# Eighteen Edited Designs Against a PadR C-Terminal Domain

The target is the C-terminal domain of a PadR-type transcription regulator from the bacterium *Latilactobacillus sakei*. In this family, that domain generally helps two copies of the protein pair up.

Target sequence: MYVIALFNQEQATSLLQDRRHHYQKTQKQYQHKMQEYDAITDSIEKQKNLGRYLILKRRLMVCATELEWCDWAQDILTLNQNK

The binder is a 94-residue minibinder. Its starting version was the first template, meaning the best design so far, to which each new set of edits was applied.

Starting binder sequence: SEESERHLRRLKREAARKKRKYARLSARFNRTVTRFFRSTSSNEKERLQSEAFRIAKRMFYAYPRIESLTDNIKIAAIQVANDAEEEAEAAEAS

The two are predicted to dock like this:
């Protein structure tokens, strides 16, 4: 687990917002590259790029998970503030 | 191809540089946190906590970029393999 407990809530929120912004931007870039793969119409060329597709798909899944984690962690920080 | 191999080598060198920088940041963070817990001075603890935060912010920003670069290396390696296969097929056909 991150050592977020060493930081106050404002500092922890700042770290989460920076991380979320990065993955949001990265997700858009990966989606654009996936569109390039989807546009390949030649079956031989598409098969040669299957490894690339698998890597891009994994990257998109990681981005989605990280964004969900950032939102969940922010909710936890907000709940603790309201206590 | 030479082009795809050069691209792969460039990515590997960049990744090595970034990983070394990250390792140095991580080591400095760990030392700062250790000093924070050992300190009995309120002024020193506040200073160390601020330094730890600045380092943590850089580490949080840098780590996902290293992960992305690692994946780009895998993609570049696939391109090198595909180019080598095409070159071998062309040579066999001639």
């Amino acid at each position: 687990m991150y050592v977020i407990a060493l930081f106050n809530q404002e500092q922890a929120t700042s770290l989460l917002q920076d991380r979320r912004h990065h993955y949001q931007k990265t997700q858009k870039q990966y989606q654009h590259k996936m569109q390039e793969y989807d546009a390949i119409t030649d079956s031989i060329e598409k098969q040669k790029n299957l490894g690339r597709y698998l890597i891009l798909k994994r990257r998109l899944m990681v981005c989605a998970t990280e964004l969900e984690w950032c939102d969940w962690a922010q909710d936890i920080l907000t709940l603790n503030q309201n206590k | 191809s030479e082009e795809s191999e050069r691209h792969l080598r460039r990515l590997k060198r960049e990744a090595a540089r970034k990983k070394r920088k990250y390792a140095r940041l991580s080591a400095r963070f760990n030392r700062t946190v250790t000093r924070f817990f050992r300190s009995t001075s309120s002024n020193e603890k506040e200073r160390l906590q601020s330094e730890a935060f600045r380092i943590a912010k850089r580490m949080f920003y840098a780590y996902p970029r290293i992960e992305s670069l690692t994946d780009n290396i895998k993609i570049a390696a696939i391109q090198v393999a595909n180019d080598a296969e095409e070159e071998a097929e062309a040579a066999e056909a001639s």

No laboratory test stands behind what follows: structures and binding effects alike were computed by models.

The site on the target changes character along its length. One end is greasy, with Leu6, Phe7 and Leu15 near the polar Gln11 and Ser14. The middle offers Asp18, Arg19, His22 and Tyr23. The far end is largely basic, with Lys48, Arg52, Arg58 and Arg59 around Ile55. The binder met this surface with two helices. Its helix 1 placed Phe29, Val33 and Phe37 at the greasy end, while helix 2 ran the whole length, from Gln49 to Glu86.

1. The first design put asparagine in place of Asp71, in the binder's helix 2. Introducing this edit was predicted to leave binding about the same, so the template stayed. Asp71 had formed salt bridges with the target's Arg58 and Arg59 and packed on Ile55 and Arg59. Asn71 kept only the packing on Arg59. Asparagine is similar in size but uncharged, which accounts for the lost salt bridges; the contacts don't explain why losing them cost so little.

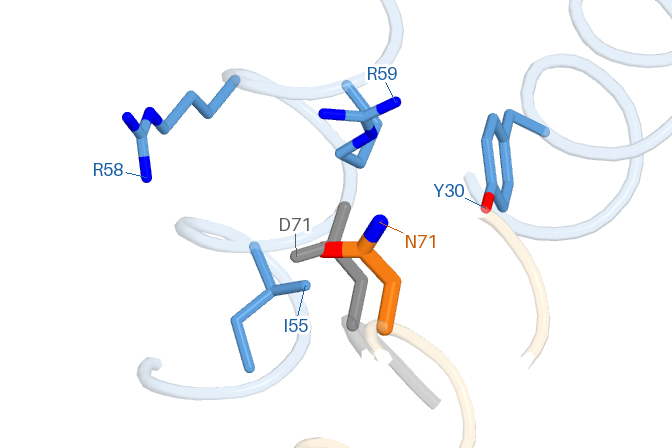
Asparagine in place of the binder's Asp71 (old side chain gray, new one orange), near the target's Tyr30, Ile55, Arg58 and Arg59 (blue). In every panel, a dashed line is a polar contact in that particular model; the text counts only contacts that most of the models share.

2. The next design combined tyrosine in place of Phe37, leucine in place of Ile75 and arginine in place of Glu86. The way I see it, this trio was a predicted non-event for binding, and the template was kept. Tyr37 still packed on the target's Leu6, and Leu75 still packed on Arg52 and Ile55. Arg86 exchanged a salt bridge with the target's Lys48 for one with its Glu45, while the binder's Glu89 took over Lys48. Binding probably held because the replacements were similar in character at two positions and charge pairing was rearranged at the third.

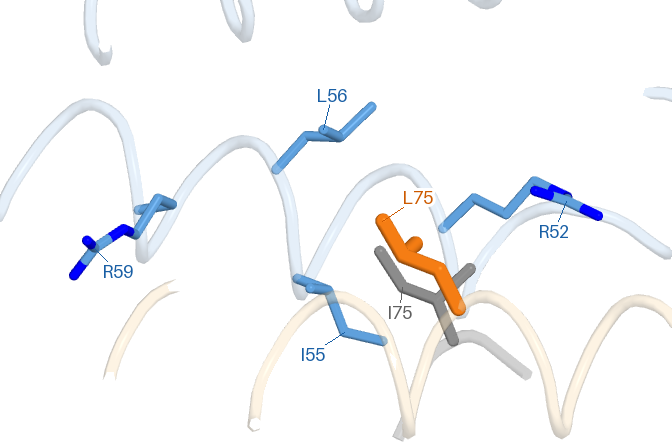
Leucine in place of the binder's Ile75, near the target's Arg52, Ile55, Leu56 and Arg59.

3. This design put glutamate in place of Gln49 and serine in place of Ile75. With both edits applied, binding was presumably much reduced, and the template did not change. Gln49 had hydrogen-bonded to the target's Gln11 and to the backbone of Leu6, and Ile75 had packed on Arg52 and Ile55. The model could not place the edited binder reliably, so its new contacts can't be read. Serine is smaller and more polar than isoleucine, a likely handicap beside Ile55, but the two edits can't be separated.

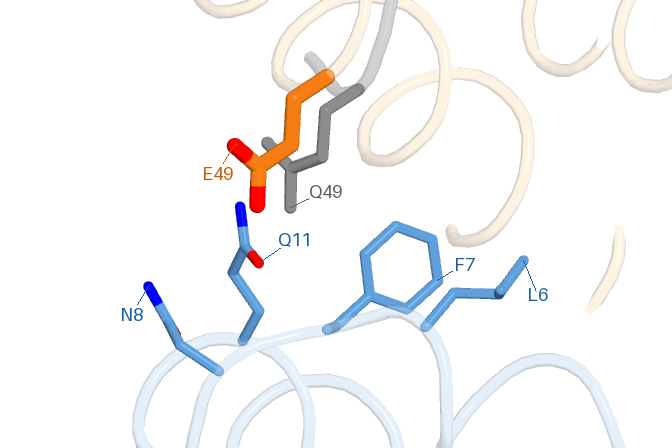
Glutamate in place of the binder's Gln49, near the target's Leu6, Phe7, Asn8 and Gln11.

4. Here histidine replaced Phe53 and tyrosine replaced Asn82, both in helix 2. Introducing the pair was predicted to lower binding greatly, so the template remained. Phe53 had packed on the target's Phe7, Gln11 and Leu15, and Asn82 had hydrogen-bonded to the backbone of Lys48. No trustworthy placement came out for the edited design. Histidine is more polar than phenylalanine and may have suited the greasy end less well, though the tyrosine could equally be to blame.

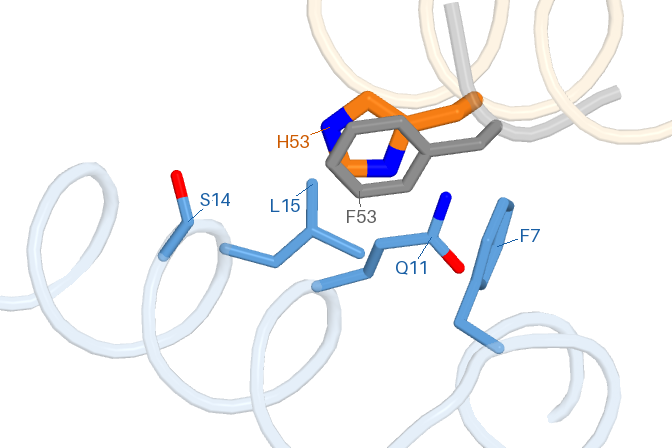
Histidine in place of the binder's Phe53, near the target's Phe7, Gln11, Ser14 and Leu15.

5. This design put arginine in place of Glu44 and asparagine in place of Ser50. The way I see it, the pair was a large predicted gain for binding, and it became the new template. Neither original residue had a steady contact with the target, and Arg44 made none either. Asn50, however, hydrogen-bonded to the target's Gln11. Nearby, Phe53 added packing on Ser14 and Ala56 on Leu15, while Asp71 shifted its packing from Arg59 to Tyr30. Asparagine's amide, suited to pairing with glutamine, may have helped, but the edits were never tested apart.

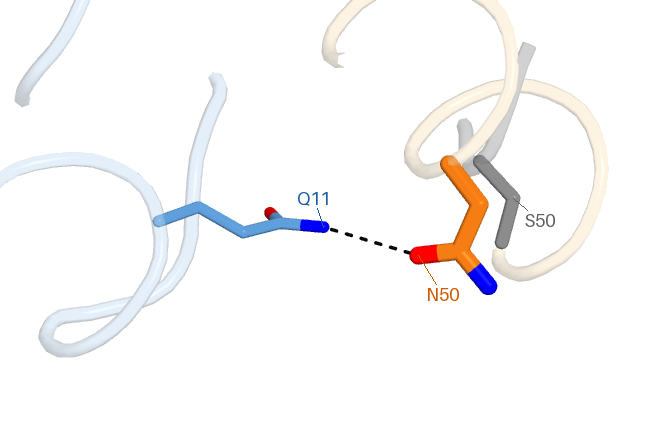
Asparagine in place of the binder's Ser50, near the target's Gln11.

6. Three edits came next: lysine in place of Phe37, lysine in place of Gln49 and glutamate in place of Lys57. With them applied, binding was presumably far weaker, and the template stood. Phe37 no longer had a steady contact in this template. Gln49 hydrogen-bonded to the backbone of the target's Leu6 and packed on Phe7. Lys57 formed a salt bridge with Asp18, hydrogen-bonded to Ser14 and packed on Leu15. The new arrangement could not be modelled with confidence. Glutamate would place a negative charge near Asp18, a plausible source of repulsion, but not a proven cause.

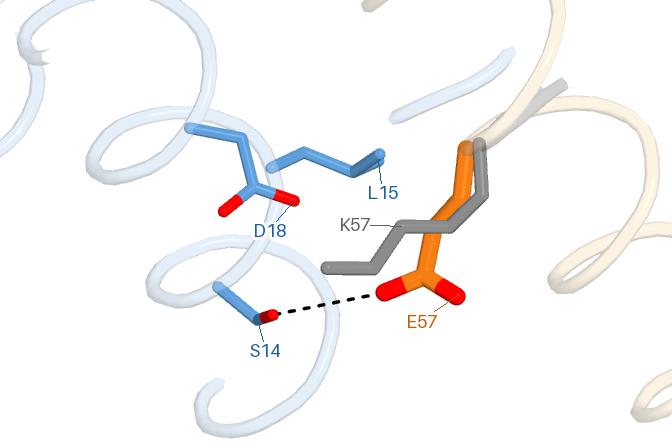
Glutamate in place of the binder's Lys57, near the target's Ser14, Leu15 and Asp18.

7. This design put glutamate in place of Gln49, aspartate in place of Phe53 and methionine in place of Phe60. Introducing all three was predicted to lower binding greatly, so the template was retained. Phe53 had packed on the target's Phe7, Gln11, Ser14 and Leu15, and Phe60 on Leu15. The model again gave no dependable view of the new contacts. Two added negative charges probably fitted poorly beside this greasy surface, though the share of each edit is unknown.

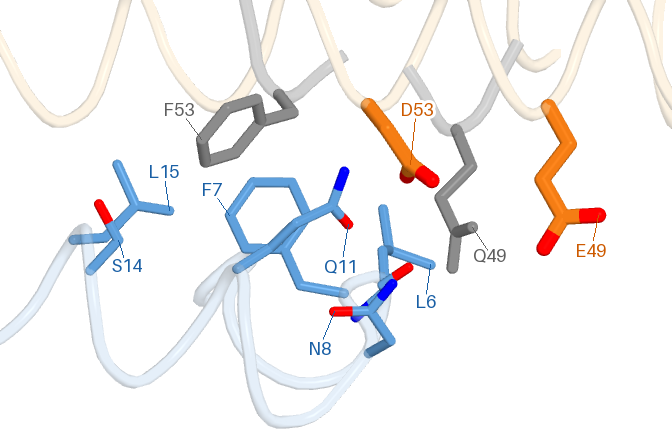
Aspartate in place of the binder's Phe53 and glutamate in place of its Gln49, near the target's Leu6, Phe7, Asn8, Gln11, Ser14 and Leu15.

8. Isoleucine replaced Phe37, histidine replaced Lys57 and tyrosine replaced Glu67. The way I see it, this combination was a heavy predicted loss for binding, and the template held. Glu67 had hydrogen-bonded to the target's Tyr23 and formed a salt bridge with Arg59; Lys57 had its salt bridge with Asp18. The new contacts could not be resolved. Tyrosine carries no negative charge to offer Arg59, which may be part of the loss.

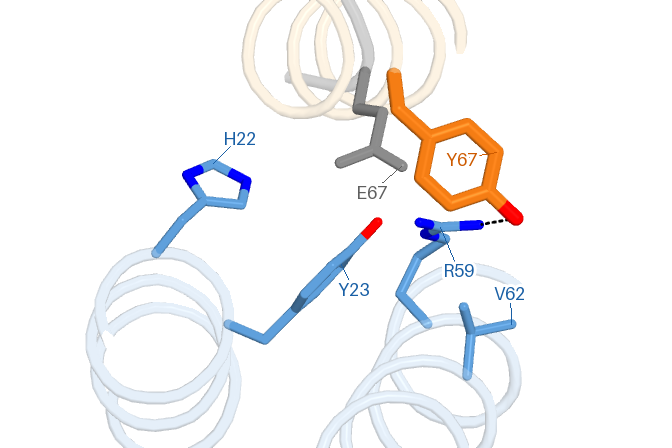
Tyrosine in place of the binder's Glu67, near the target's His22, Tyr23, Arg59 and Val62.

9. A single edit followed: leucine in place of Gln49. With it applied, binding was presumably far weaker, and the template was unchanged. Leu49 packed on the target's Leu6 and Phe7, but the hydrogen bond to the backbone of Leu6 was gone. Phe53 also lost its packing on Ser14. Leucine has no polar group to replace that hydrogen bond, and the extra greasy contact apparently did not compensate. Here the predicted loss belongs to one edit alone.

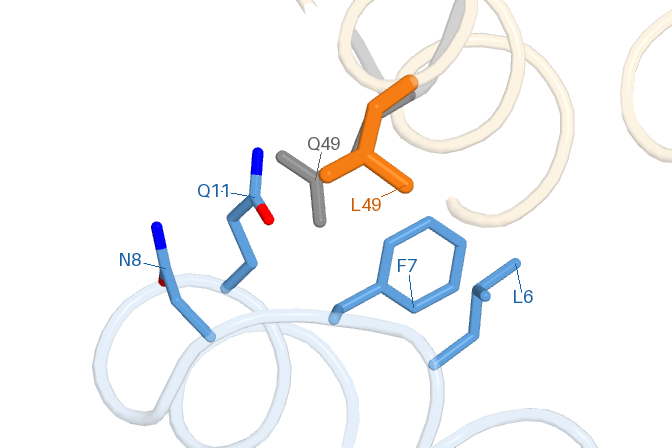
Leucine in place of the binder's Gln49, near the target's Leu6, Phe7, Asn8 and Gln11.

10. Methionine in place of Phe37, in helix 1, was also tried alone. Introducing it was predicted to leave binding about the same, so the template stayed. Phe37 had no steady contact with the target, and Met37 made only a faint one with Leu6. With so little contact before or after, a small effect is unsurprising.

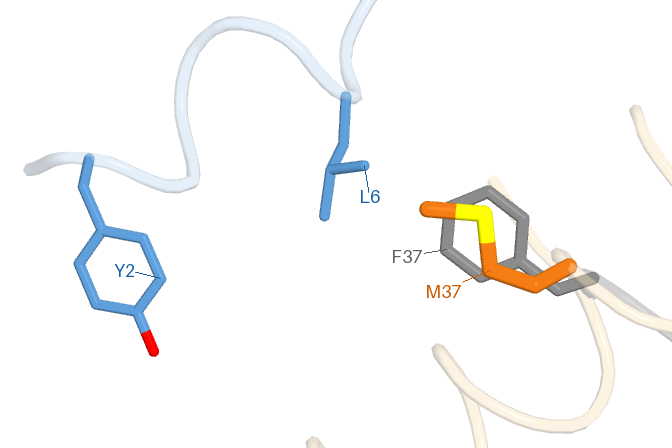
Methionine in place of the binder's Phe37, near the target's Tyr2 and Leu6.

11. This design put aspartate in place of Ala52, glutamine in place of Phe53 and leucine in place of Pro64. The way I see it, the trio was a severe predicted loss for binding, and the template was kept. The binder shifted on the target. Asp52 lost Ala52's packing on Phe7, Gln53 kept only part of Phe53's packing, and the hydrogen bonds from Gln49 and Asn50 disappeared. Leu64 packed on His22 and Tyr23. A charged aspartate beside Phe7 is a reasonable suspect, but the edits were not separated.

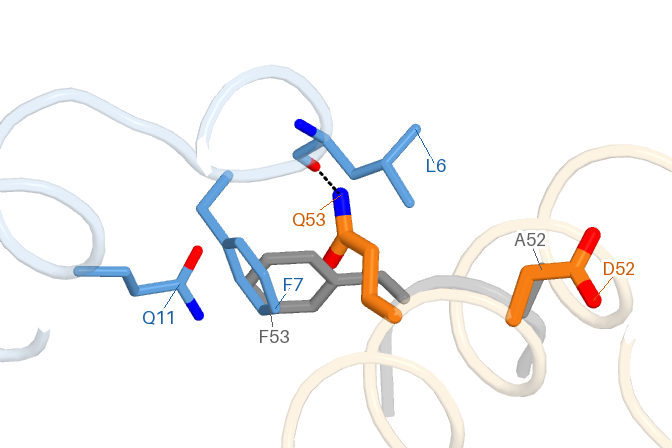
Glutamine in place of the binder's Phe53 and aspartate in place of its Ala52, with the old binder laid onto the new pose, near the target's Leu6, Phe7 and Gln11.

12. Glycine replaced Lys74, alanine replaced Val80 and aspartate replaced Glu86. With these edits applied, binding was presumably enhanced, and the design became the new template. Asp86 kept the salt bridge with the target's Lys48, as expected from its unchanged charge, and Asn82 gained packing on Lys48. Gly74 retained only a trace of Lys74's packing on Ile55, and position 80 had no steady contact before or after. The contacts don't show which edit mattered.

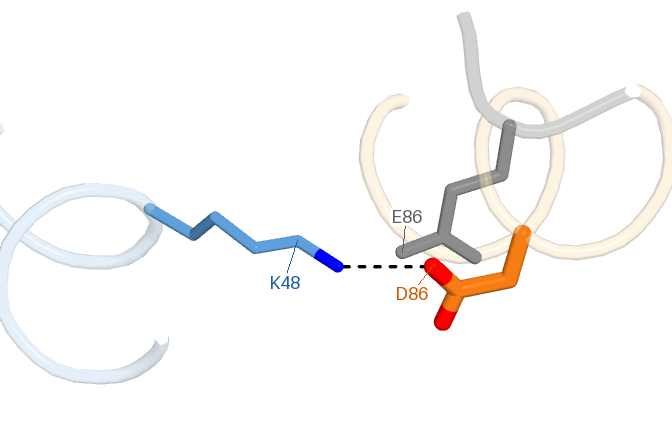
Aspartate in place of the binder's Glu86, near the target's Lys48.

13. Threonine then took the place of Pro64, in helix 2. Introducing it was predicted to raise binding, and the edit was carried forward into a new template. Thr64 still packed on the target's His22, and the binder's Glu67 gained packing on Tyr23. Val33 lost its packing on Leu6, and Ala56 its packing on Leu15. Since proline fits poorly inside helices, threonine may simply have suited helix 2 better.

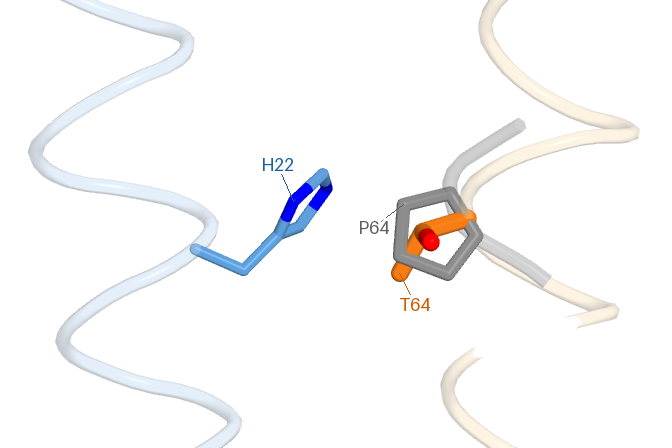
Threonine in place of the binder's Pro64, near the target's His22.

14. This design put glutamate in place of Tyr63, glutamate in place of Asp71 and serine in place of Asp86. The way I see it, the set was a predicted loss for binding, and the template stayed. Glu63 gained a salt bridge with the target's Arg19. Glu71 kept its hydrogen bond to Tyr30 but lost the salt bridge with Arg59 and the packing on Ile55, and Ser86 lost the salt bridge with Lys48. On balance, one charge pair was gained and two were lost, which may explain the decline.

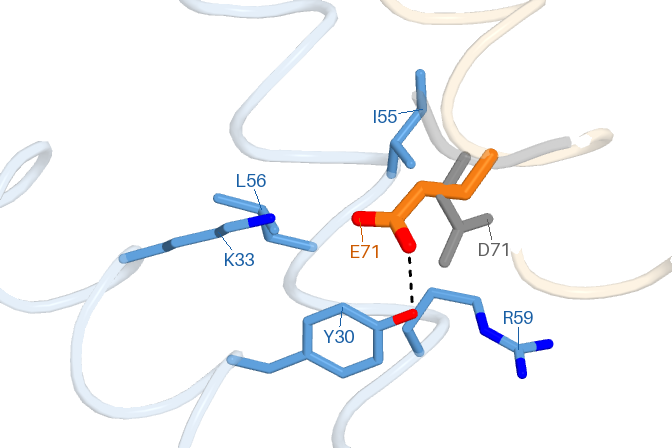
Glutamate in place of the binder's Asp71, near the target's Tyr30, Lys33, Ile55, Leu56 and Arg59.

15. Lysine replaced Glu67, serine replaced Asp71 and tyrosine replaced Asp86. With all three applied, binding was presumably much reduced, so the template remained. Glu67 had hydrogen-bonded to the target's His22 and Tyr23 and paired with Arg59; Lys67 kept only a faint contact with Arg59. Ser71 was left with weak contacts, and Tyr86 with none that were steady. Three negative charges had been removed opposite a basic surface, a likely joint cause.

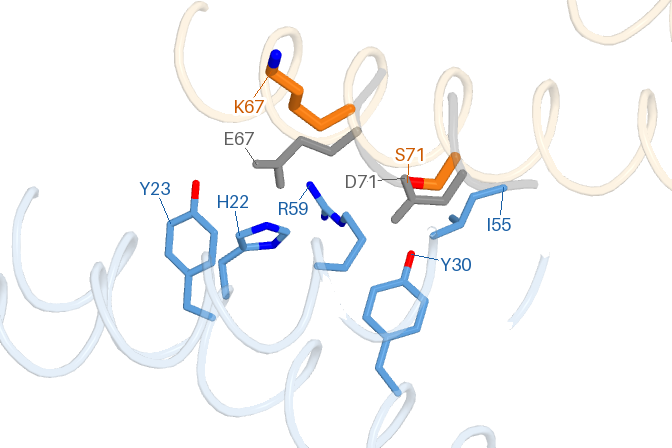
Serine in place of the binder's Asp71 and lysine in place of its Glu67, near the target's His22, Tyr23, Tyr30, Ile55 and Arg59.

16. Leucine replaced Phe29, methionine replaced Ala52 and valine replaced Ile78. Introducing these edits was predicted to leave binding about the same, and the template did not change. Leu29 lost Phe29's packing on the target's Val3 and Phe7, but Met52 packed on both Leu6 and Phe7, and Val33 regained Leu6. Val78 still packed on Gly51. Greasy contacts lost in one place were perhaps offset in another.

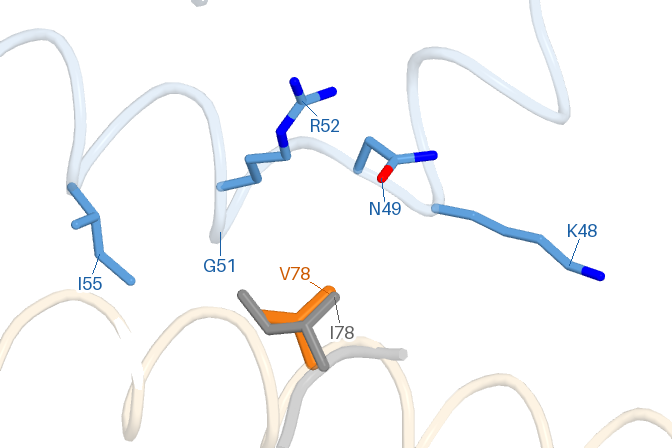
Valine in place of the binder's Ile78, near the target's Lys48, Asn49, Gly51, Arg52 and Ile55.

17. Glutamine in place of Phe53 was now tried alone. The way I see it, it was a predicted non-event for binding, and the template was kept. Gln53 still packed on the target's Phe7, Gln11 and Leu15, losing Ser14 but adding a hydrogen bond to the backbone of Gln11. Its polar amide may have made up for the lost aromatic ring.

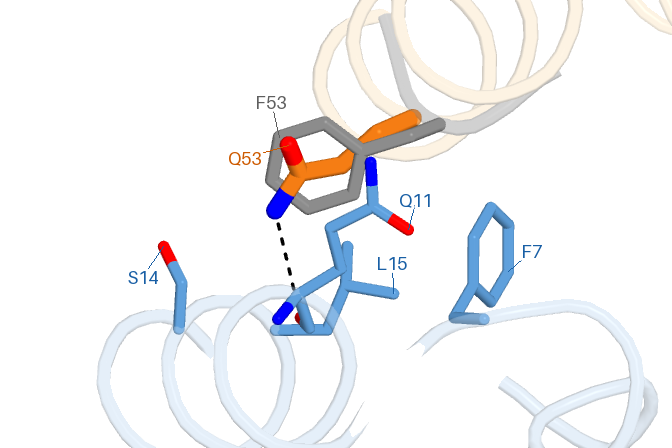
Glutamine in place of the binder's Phe53, near the target's Phe7, Gln11, Ser14 and Leu15.

18. Lysine took the place of Ala56, in helix 2. With this edit applied, binding was presumably maintained at about the same level, and the template stood. Ala56 had only grazed the target's Phe7 and Leu15, whereas Lys56 packed on both, and Phe29 gained packing on Leu6. Lysine's long carbon chain can cover greasy neighbors, but the added contact brought no predicted benefit.

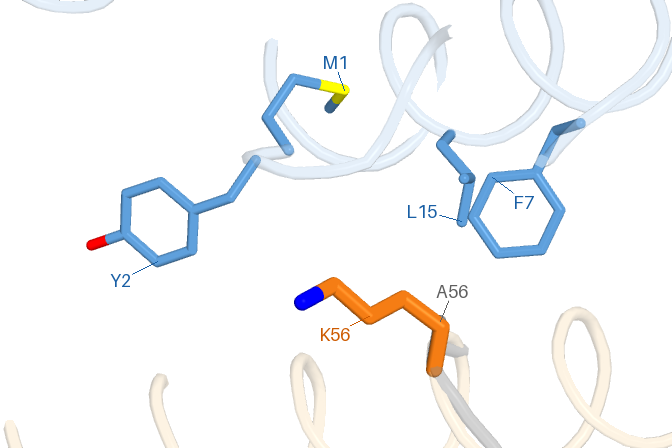
Lysine in place of the binder's Ala56, near the target's Met1, Tyr2, Phe7 and Leu15.

The best design overall was the thirteenth, predicted to bind far better than the starting one. It carried Arg44, Asn50, Thr64, Gly74, Ala80 and Asp86.

Final binder sequence: SEESERHLRRLKREAARKKRKYARLSARFNRTVTRFFRSTSSNRKERLQNEAFRIAKRMFYAYTRIESLTDNIGIAAIQAANDAEDEAEAAEAS

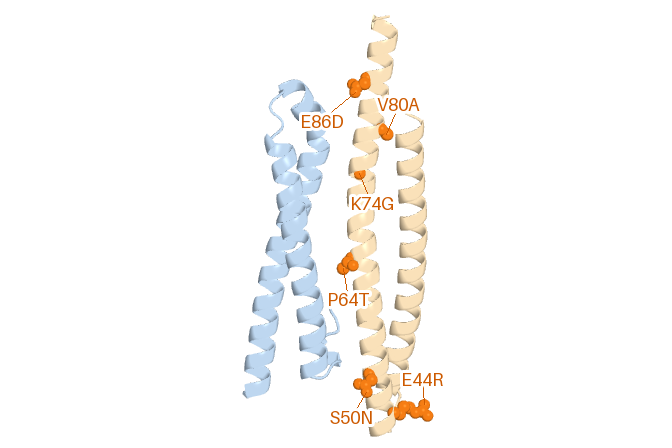
The whole final complex, target pale blue and binder pale orange, with the side chains that differ from the start as orange spheres.

**What this target wants from a binder**

At the greasy end, the predictions favor a neutral side chain at position 49 that can hydrogen-bond to the backbone of the target's Leu6. Leucine there failed on its own, and glutamate and lysine appeared only in combinations that did badly. Asparagine at 50, facing Gln11, came with the largest gain, though alongside Arg44. Position 53 favors broad packing: phenylalanine and glutamine scored alike when compared directly, while histidine and aspartate appeared only in poor combinations. Positions 37 and 56 look tolerant, at least of methionine and lysine respectively.

In the middle, lysine at 57 suits Asp18, and both replacements tried there came in losing sets. Threonine at 64 was favored over proline in a direct comparison.

At the basic end, the predictions favor glutamate at 67 and an acid at 86, facing Arg59 and Lys48. Aspartate at 71 also suits Arg59, but asparagine cost little in the starting design, so its charge may not be essential. Isoleucine at 75 packs well on Ile55, and leucine seemed acceptable.

What to avoid, on these predictions, is giving up the hydrogen bond at 49, adding negative charge beside Phe7, or stripping several acids from the basic end at once. Most of the failures involved several edits together, so these cautions remain provisional.